Notebook on a 93-residue minibinder against an SMI1/KNR4 family protein

The target was an SMI1/KNR4 family protein from Actinomycetes; the sequence used may be one domain of it.

Target sequence: MEAELGEALELTEPVALPPVLVELLTAGVELLTLESGRLSAVDDRVRDELGLLGRDTGAYLADYEFAEYMPGAAPIALDGAGGFFCLDLRAVVAGEAENDGGAPLVWSHAGNLGWDDDAVVPIADDLAQLLLG

Starting binder sequence: SKRMRAYILVKLKNPDKKEEVVDIVENFVEKKKVKEGDPEYKLVPAQPLDDKKVGFLVFAKPGDQDKIEELKDKLFEKFKDDVESISVYQSGN

Here is the predicted structure of the unmutated complex.
Amino acid sequence: MEAELGEALELTEPVALPPVLVELLTAGVELLTLESGRLSAVDDRVRDELGLLGRDTGAYLADYEFAEYMPGAAPIALDGAGGFFCLDLRAVVAGEAENDGGAPLVWSHAGNLGWDDDAVVPIADDLAQLLLG
Amino acid sequence: SKRMRAYILVKLKNPDKKEEVVDIVENFVEKKKVKEGDPEYKLVPAQPLDDKKVGFLVFAKPGDQDKIEELKDKLFEKFKDDVESISVYQSGN
Repeated sequence: MEAELGEALELTEPVALPPVLVELLTAGVELLTLESGRLSAVDDRVRDELGLLGRDTGAYLADYEFAEYMPGAAPIALDGAGGFFCLDLRAVVAGEAENDGGAPLVWSHAGNLGWDDDAVVPIADDLAQLLLG
Repeated sequence: SKRMRAYILVKLKNPDKKEEVVDIVENFVEKKKVKEGDPEYKLVPAQPLDDKKVGFLVFAKPGDQDKIEELKDKLFEKFKDDVESISVYQSGN
């Protein structure tokens, strides 16, 4: 996963994943269901479920053409309705931030995938804040 | 930016018709891509979190919004007794 993302984003090193994500994947967690309305009451485009991609991340990144439409995004979960939760690695790719697993979490929909204001929804400063805060 | 993209989400009342929905969407894209020679067309089936949802990302020729709407209408007419909803998500919507 880390090396595949590093290659797909053209980094010289593997992507450092959030430690909480590594723990969940190691424990075999596939689905996280947040409290109803946790995200969807704030922005009704966003759903309250995260289906973790794990080993499938590379296939999703390629098939949904993230490199073309949302460069610097690393999809880590889907919502089952076409939405993706992504690490925002643009600052890491640009050499402006450390590759330390603390990248912001955003959401975008496959039908309007991108960084435009109408395409991206900020979710959390990092995944740990979403899951542990 | 270059190709039109549309995500079609079909919510079924039960999963019995899922394969038929898939077949119709696949045939639509294959017809556009191969028989009509439109190389912008590409189908990516979504991996749903439940068995009552069928989702598709369709890459299409710029300006083919009416073709995507025709596909949605065909799905609705074919499956109107089996469908809870059909949604299309695209830029500007």

All effects on binding described here came from a model that predicted each structure and scored its interface; nothing was measured, and whether any design really binds is unknown.

In the starting pose, the binder laid strands and loops against the target. On strand 1, Arg5 lay on target Tyr69 and its side chain hydrogen-bonded to the backbone of Leu113, while Tyr7 covered Ala81, Gly82 and His109. Two salt bridges, from binder Arg3 and Lys42, met at target Glu65. Val44 and Leu57 sat around target Tyr64, Phe59 lay by Glu65 and Tyr69, and Leu49, in a loop, touched Leu31, Leu78, Asp79 and Gly80. Near the C-terminus, Tyr89 rested on His109 and Ser91 on Asn112. Each candidate below changed the best design so far, called the parent.

The first candidate carried two swaps in terminal loops, K2Y and S91A. Predicted affinity rose, and it became the parent. The contacts do not say why: Lys2 had only brushed target Glu68 and Tyr69, Tyr2 held nothing steadily, and Ala91 kept just a light touch on Gly111 and Asn112.

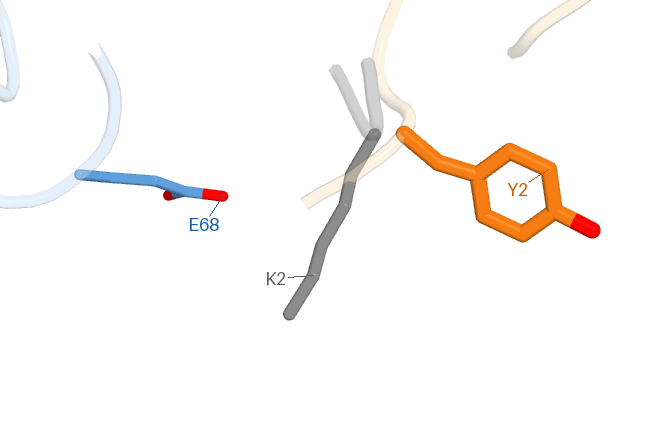
Close-up of K2Y near target Glu68, with the old side chain gray, the new one orange and the target blue. Here and below, any dashes link polar atoms that lie close in one sampled model; the text goes by what most predictions agree on, which may be fewer bonds.

Next came R3L, in the N-terminal loop, with V44F, on strand 2. Predicted affinity fell sharply, the model could not place the binder with confidence, and the parent stayed. Arg3 had paired with target Glu65, and Val44 had sat against Asp63 and Tyr64. Leucine has no charge to offer Glu65, which may have contributed, as may the bulk of Phe44.

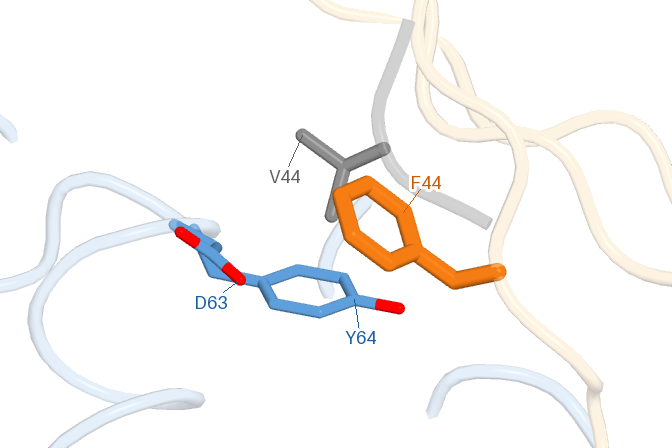
Close-up of V44F, laid onto the parent's pose, with target Asp63 and Tyr64.

The next candidate combined S1T, at the very N-terminus, with L57K, on strand 3. It brought a large drop in predicted affinity and no trustworthy placement, so the parent was kept. Ser1 had made only a slight contact with target Glu68, whereas Leu57 had lain against Tyr64 and Ala110. A likely factor is the charged lysine replacing a greasy side chain there.

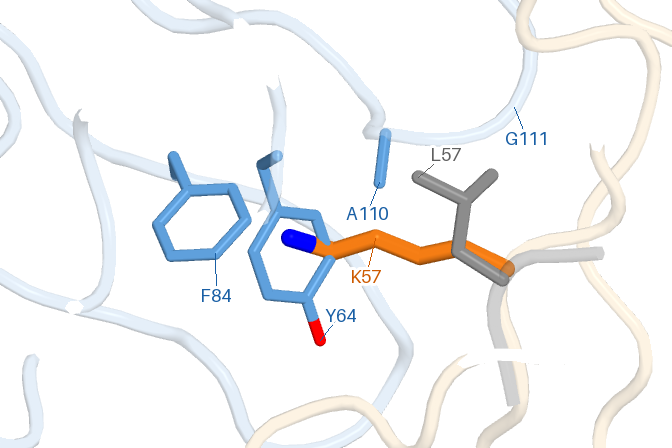
Close-up of L57K, laid onto the parent's pose, with target Tyr64, Phe84, Ala110 and Gly111.

Three swaps followed together: K42Q and P45R on strand 2, and Y89F on strand 4. Predicted affinity fell far, with the pose uncertain, and the parent stood. Lys42 had formed a salt bridge with target Glu65 and a hydrogen bond to the backbone of Asp63; Pro45 had grazed Tyr64; Tyr89 had covered His109. Glutamine is neutral and cannot replace the salt bridge, a plausible part of the loss, though the three swaps were not separated.

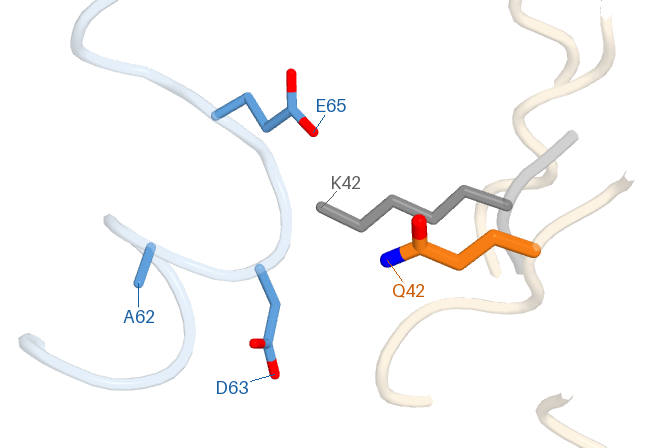
Close-up of K42Q with target Ala62, Asp63 and Glu65.

R5E and Y7F then changed two neighbors on strand 1. Much lower predicted affinity resulted, again without a dependable pose, and the parent was unchanged. Arg5 had lain on target Tyr69 and bonded to the backbone of Leu113; Tyr7 had covered Ala81, Gly82 and His109. Glutamate is shorter than arginine and opposite in charge, so it probably could not fill the same role. Phe7 keeps the ring but lacks the hydroxyl, and its share is unknown.

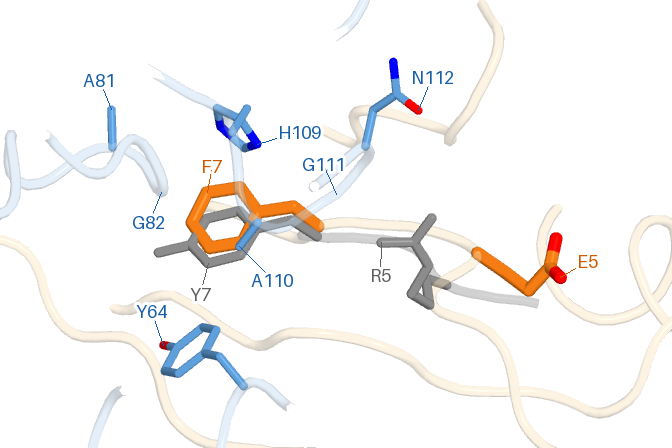
Close-up of R5E and Y7F, laid onto the parent's pose, with target Tyr64, Ala81, Gly82, His109, Ala110, Gly111 and Asn112.

Another triple paired R5V on strand 1 with A46I on strand 2 and L57V on strand 3. Predicted affinity dropped steeply, no reliable placement emerged, and the parent remained. Arg5 and Leu57 had the contacts already described, while Ala46 had only skimmed target Tyr64. Valine's side chain cannot hydrogen-bond as arginine's did, which may explain part of the fall.

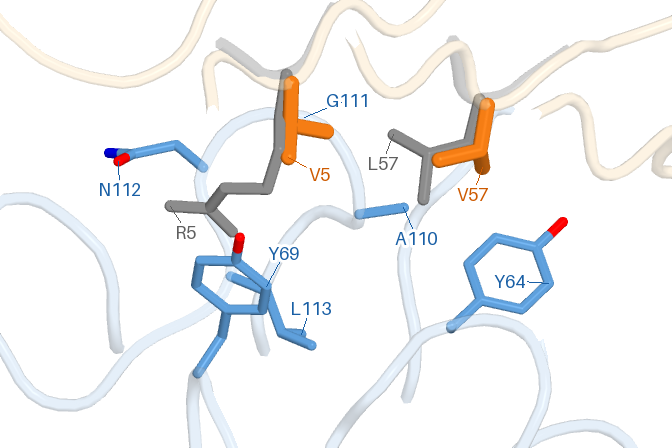
Close-up of R5V and L57V, laid onto the parent's pose, with target Tyr64, Tyr69, Ala110, Gly111, Asn112 and Leu113.

The next candidate joined Y2K, restoring the starting lysine, to L49F in the loop after strand 2 and M in place of Phe59 on strand 3, F59M. Predicted affinity rose, and this became the parent. Phe49 kept Leu78, Asp79 and Gly80 and added target Leu31, Glu49 and Gly51, probably because its ring is larger than leucine's side chain. Lys2 now bonded to the backbone of Glu68 and lay along Tyr69. Met59 kept Glu65 but lost Tyr69. Arg5 moved its hydrogen bonding from the backbone of Leu113 to that of Tyr64 and Ala110. The gain belongs to the set, not to any one swap.

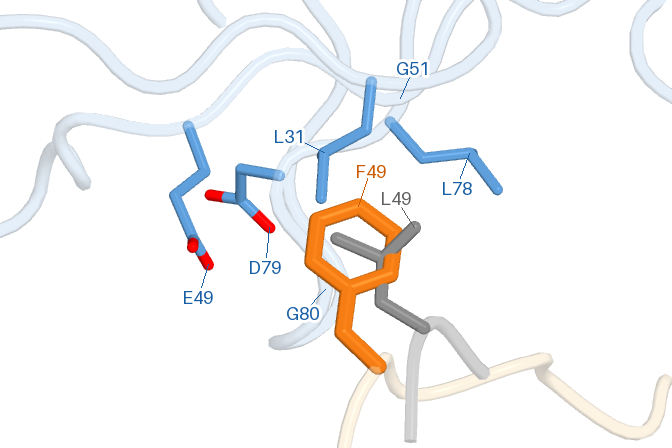
Close-up of L49F with target Leu31, Glu49, Gly51, Leu78, Asp79 and Gly80.

Y89V, on strand 4, was tried with A91S, which restored the starting serine. Predicted affinity held about level, so the parent was retained. Val89 still touched target His109 and Gly111 but let go of Asn112, as expected of a smaller side chain. Ser91 gained a backbone-to-backbone hydrogen bond with Gly111, and Leu57 lost Ala110.

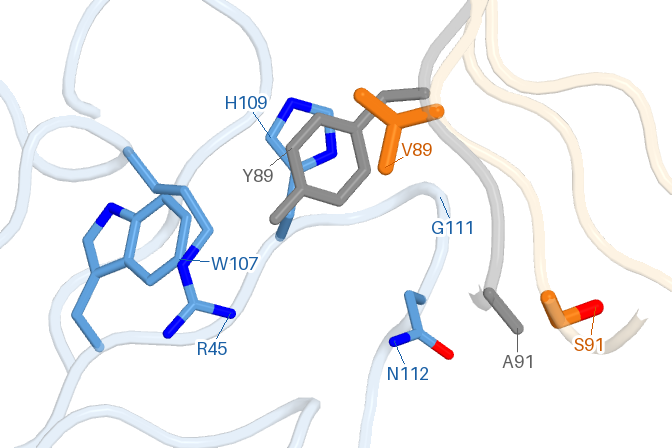
Close-up of Y89V and A91S with target Arg45, Trp107, His109, Gly111 and Asn112.

A91S returned, this time with K53A on strand 3. Predicted affinity rose, and the candidate became the parent. Neither residue 53 touched the target steadily, and Ser91 met Gly111 and Asn112 only lightly. Elsewhere the backbone of Phe49 bonded to that of target Gly80, while Leu57 lost Ala110. These contacts do not clearly explain the gain.

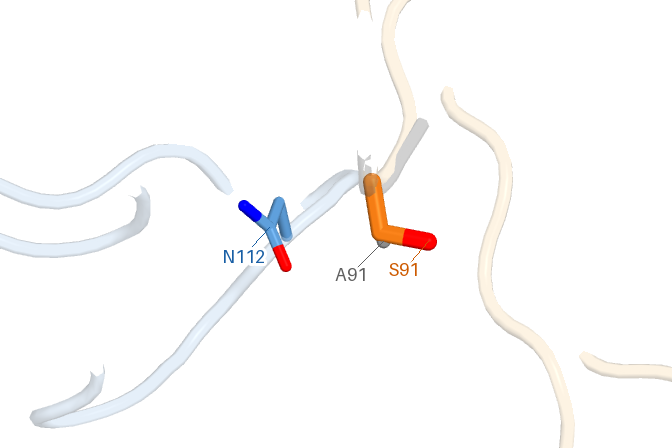
Close-up of A91S with target Asn112.

R5F, P45M and Y89L were then made at once. Down went predicted affinity, by a wide margin and with no settled pose; the parent stayed. Arg5 had bonded to the backbone of target Tyr64 and Ala110 and lain against Tyr69, Gly111 and Leu113. Pro45 had grazed Tyr64, and Tyr89 had covered Trp107, His109, Gly111 and Asn112. Phenylalanine cannot supply arginine's side-chain hydrogen bonds, one likely cost among three swaps.

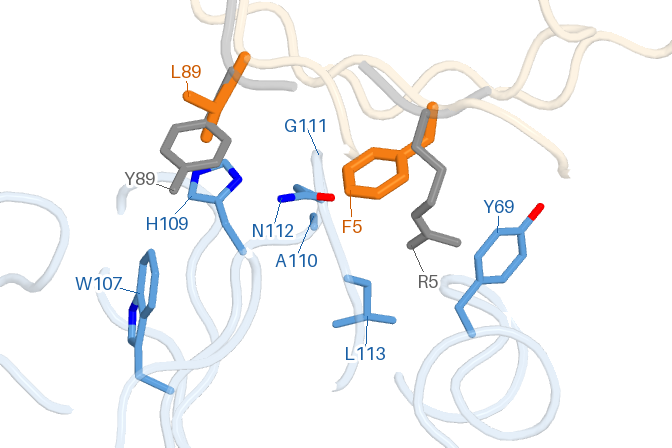
Close-up of R5F and Y89L, laid onto the parent's pose, with target Tyr69, Trp107, His109, Ala110, Gly111, Asn112 and Leu113.

K2F went in beside Y89Q. Predicted affinity fell, though not drastically, and the parent was kept. Phe2 still lay on target Glu68 and Tyr69 but lost the hydrogen bond to the Glu68 backbone, which its side chain cannot make. Gln89 kept His109 alone, losing Trp107, Gly111 and Asn112, perhaps for want of a broad ring. Ser91 gained a backbone-to-backbone bond with Gly111.

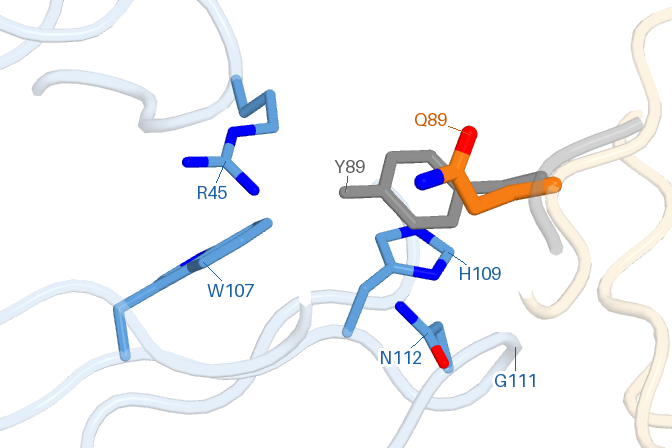
Close-up of Y89Q with target Arg45, Trp107, His109, Gly111 and Asn112.

The next set was A6E on strand 1, F49L in its loop and G92N near the C-terminus. Predicted affinity fell heavily, leaving the parent in place. Leu49 kept target Leu78, Asp79 and Gly80 but gave up Leu31, Glu49, Gly51 and the backbone bond to Gly80, consistent with its smaller size. Ala6 and Gly92 had made only faint contacts, with Gly111 and Asp118, and both vanished. Tyr89 also lost Gly111 and Asn112.

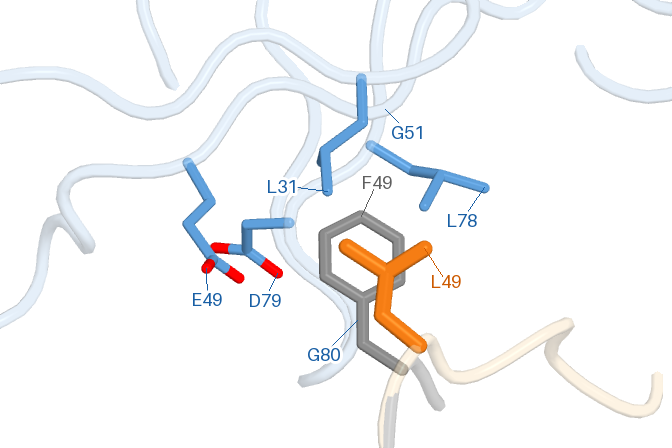
Close-up of F49L with target Leu31, Glu49, Gly51, Leu78, Asp79 and Gly80.

K2L was paired with A6T. Predicted affinity fell moderately, and the parent held. Leu2 kept no steady contact, losing both Tyr69 and the bond to the Glu68 backbone; leucine's side chain cannot hydrogen-bond, a probable part of the cost. Thr6 lost Ala6's faint touch on target Gly111.

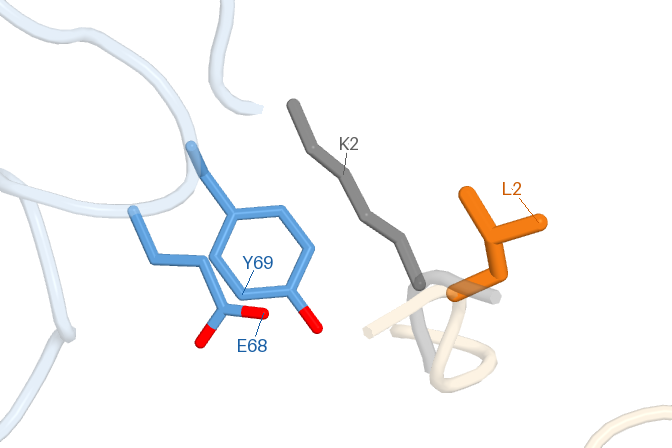
Close-up of K2L with target Glu68 and Tyr69.

V44N and Y89R came together. A large fall in predicted affinity followed, and the parent was unchanged. Asn44 kept target Tyr64 but lost Asp63, and Arg89 kept only His109. Lys42 also lost its bond to the Asp63 backbone, and Phe49 its backbone bond to Gly80. Polar asparagine probably suited valine's spot less well.

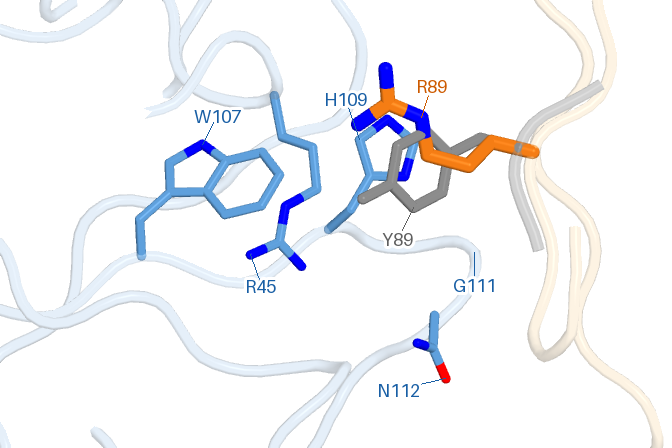
Close-up of Y89R with target Arg45, Trp107, His109, Gly111 and Asn112.

K2M, R3Y and F49M made up another triple. Predicted affinity dropped far, so the parent stayed. Met2 and Tyr3 each kept only a faint touch on target Tyr69, and the salt bridge to Glu65 was gone, as neutral tyrosine would suggest. Met49 held most of Phe49's contacts but lost Leu78 and the backbone bond to Gly80. New touches by Tyr7 on Tyr64 and Ala110 did not make up for this.

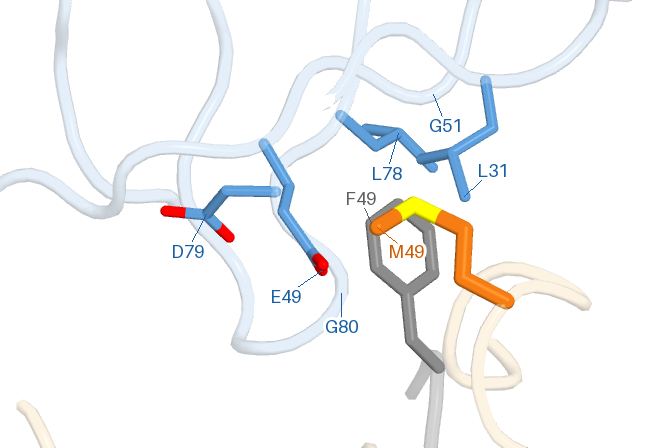
Close-up of F49M with target Leu31, Glu49, Gly51, Leu78, Asp79 and Gly80.

R3K, R5H and Y7N altered three nearby residues. Predicted affinity collapsed, the pose could not be trusted, and the parent was retained. Lys3 preserved a positive charge for target Glu65, but His5 is shorter than arginine, and Asn7 lacks the ring that had covered Ala81, Gly82 and His109. Those last two changes are the likelier burdens.

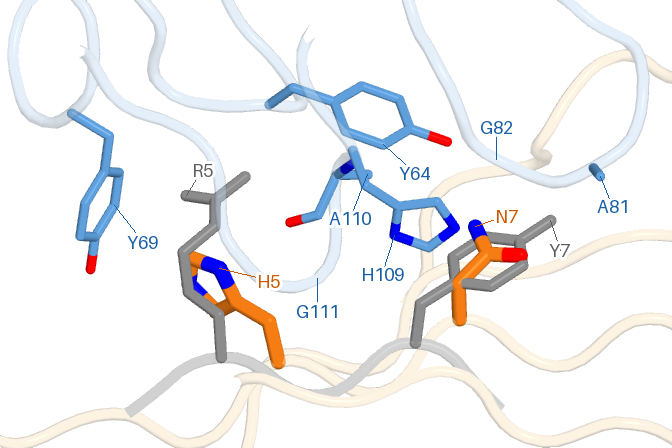
Close-up of R5H and Y7N with target Tyr64, Tyr69, Ala81, Gly82, His109, Ala110 and Gly111.

R3Y was tried again, now with P45K and L57P. The result was a steep decline in predicted affinity and an unreliable pose; the parent stood. Arg3's salt bridge, Pro45's light contact and Leu57's place on target Tyr64 were all put at risk. Proline generally fits poorly within a strand, which may have hurt at position 57.

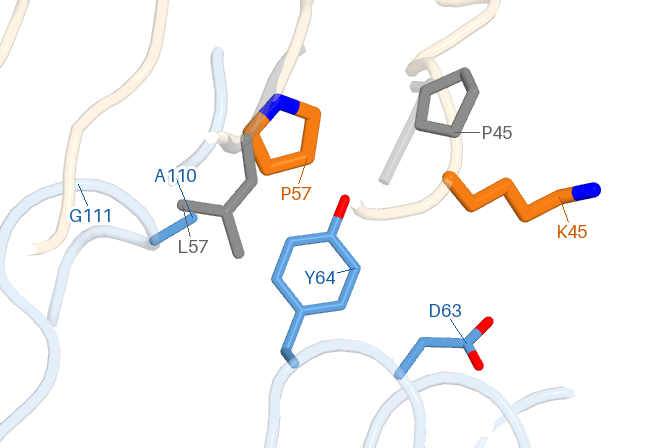
Close-up of P45K and L57P, laid onto the parent's pose, with target Asp63, Tyr64, Ala110 and Gly111.

R5D was combined with Y89F. Predicted affinity fell by a large amount, without a confident placement, and the parent was kept. Aspartate is short and negative, so it probably could not replace Arg5 beside target Tyr69 and the Tyr64 and Ala110 backbone. Phe89 keeps an aromatic ring but loses the hydroxyl; its own effect is unresolved.

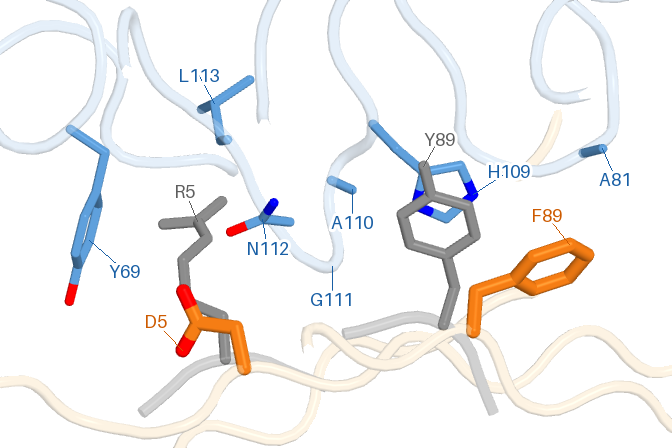
Close-up of R5D and Y89F with target Tyr69, Ala81, His109, Ala110, Gly111, Asn112 and Leu113.

V44I and M59L were small greasy-for-greasy swaps. Predicted affinity fell, but not severely, and the parent remained. Ile44 kept target Asp63 and Tyr64; Leu59 kept Glu65 but lost Tyr69. Pro45 gained a backbone hydrogen bond to Tyr64, and Leu57 regained Ala110, so the contacts only partly account for the drop.

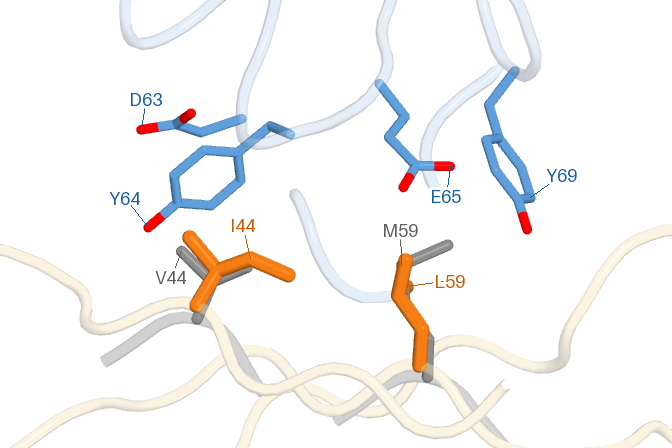
Close-up of V44I and M59L with target Asp63, Tyr64, Glu65 and Tyr69.

The best design was therefore the parent that arose from K53A and A91S. Against the start it differed by L49F, K53A and F59M, and its predicted affinity was far higher.

Final binder sequence: SKRMRAYILVKLKNPDKKEEVVDIVENFVEKKKVKEGDPEYKLVPAQPFDDKAVGFLVMAKPGDQDKIEELKDKLFEKFKDDVESISVYQSGN

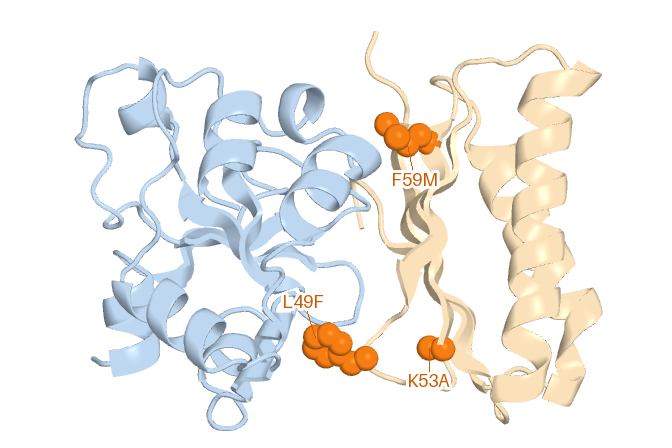
The whole final complex, target pale blue and binder pale orange, with the side chains that differ from the start as orange spheres.

For this target, the predictions favor a positive charge at positions 3 and 42, facing target Glu65, and arginine at position 5, where every replacement tried (Glu, Val, Phe, His, Asp) came with a large predicted loss, though always beside other swaps. They favor tyrosine at 7, valine at 44 and leucine at 57, with the same caution. At 49, phenylalanine looks best: it arrived in an improved set, and sets replacing it with leucine or methionine fell far. Methionine at 59 and lysine at 2 also belong to the best design, but Tyr2 had earlier been part of a gain. Tyrosine at 89 had the broadest contacts; valine there, tried with A91S, was about even, while sets with Phe, Leu, Gln or Arg did worse. Position 91 accepted serine or alanine, and alanine at 53 helped or was harmless in its pair. What to avoid, on these predictions, is losing the charges facing Glu65, shortening or neutralizing Arg5, and putting charge or proline at 57.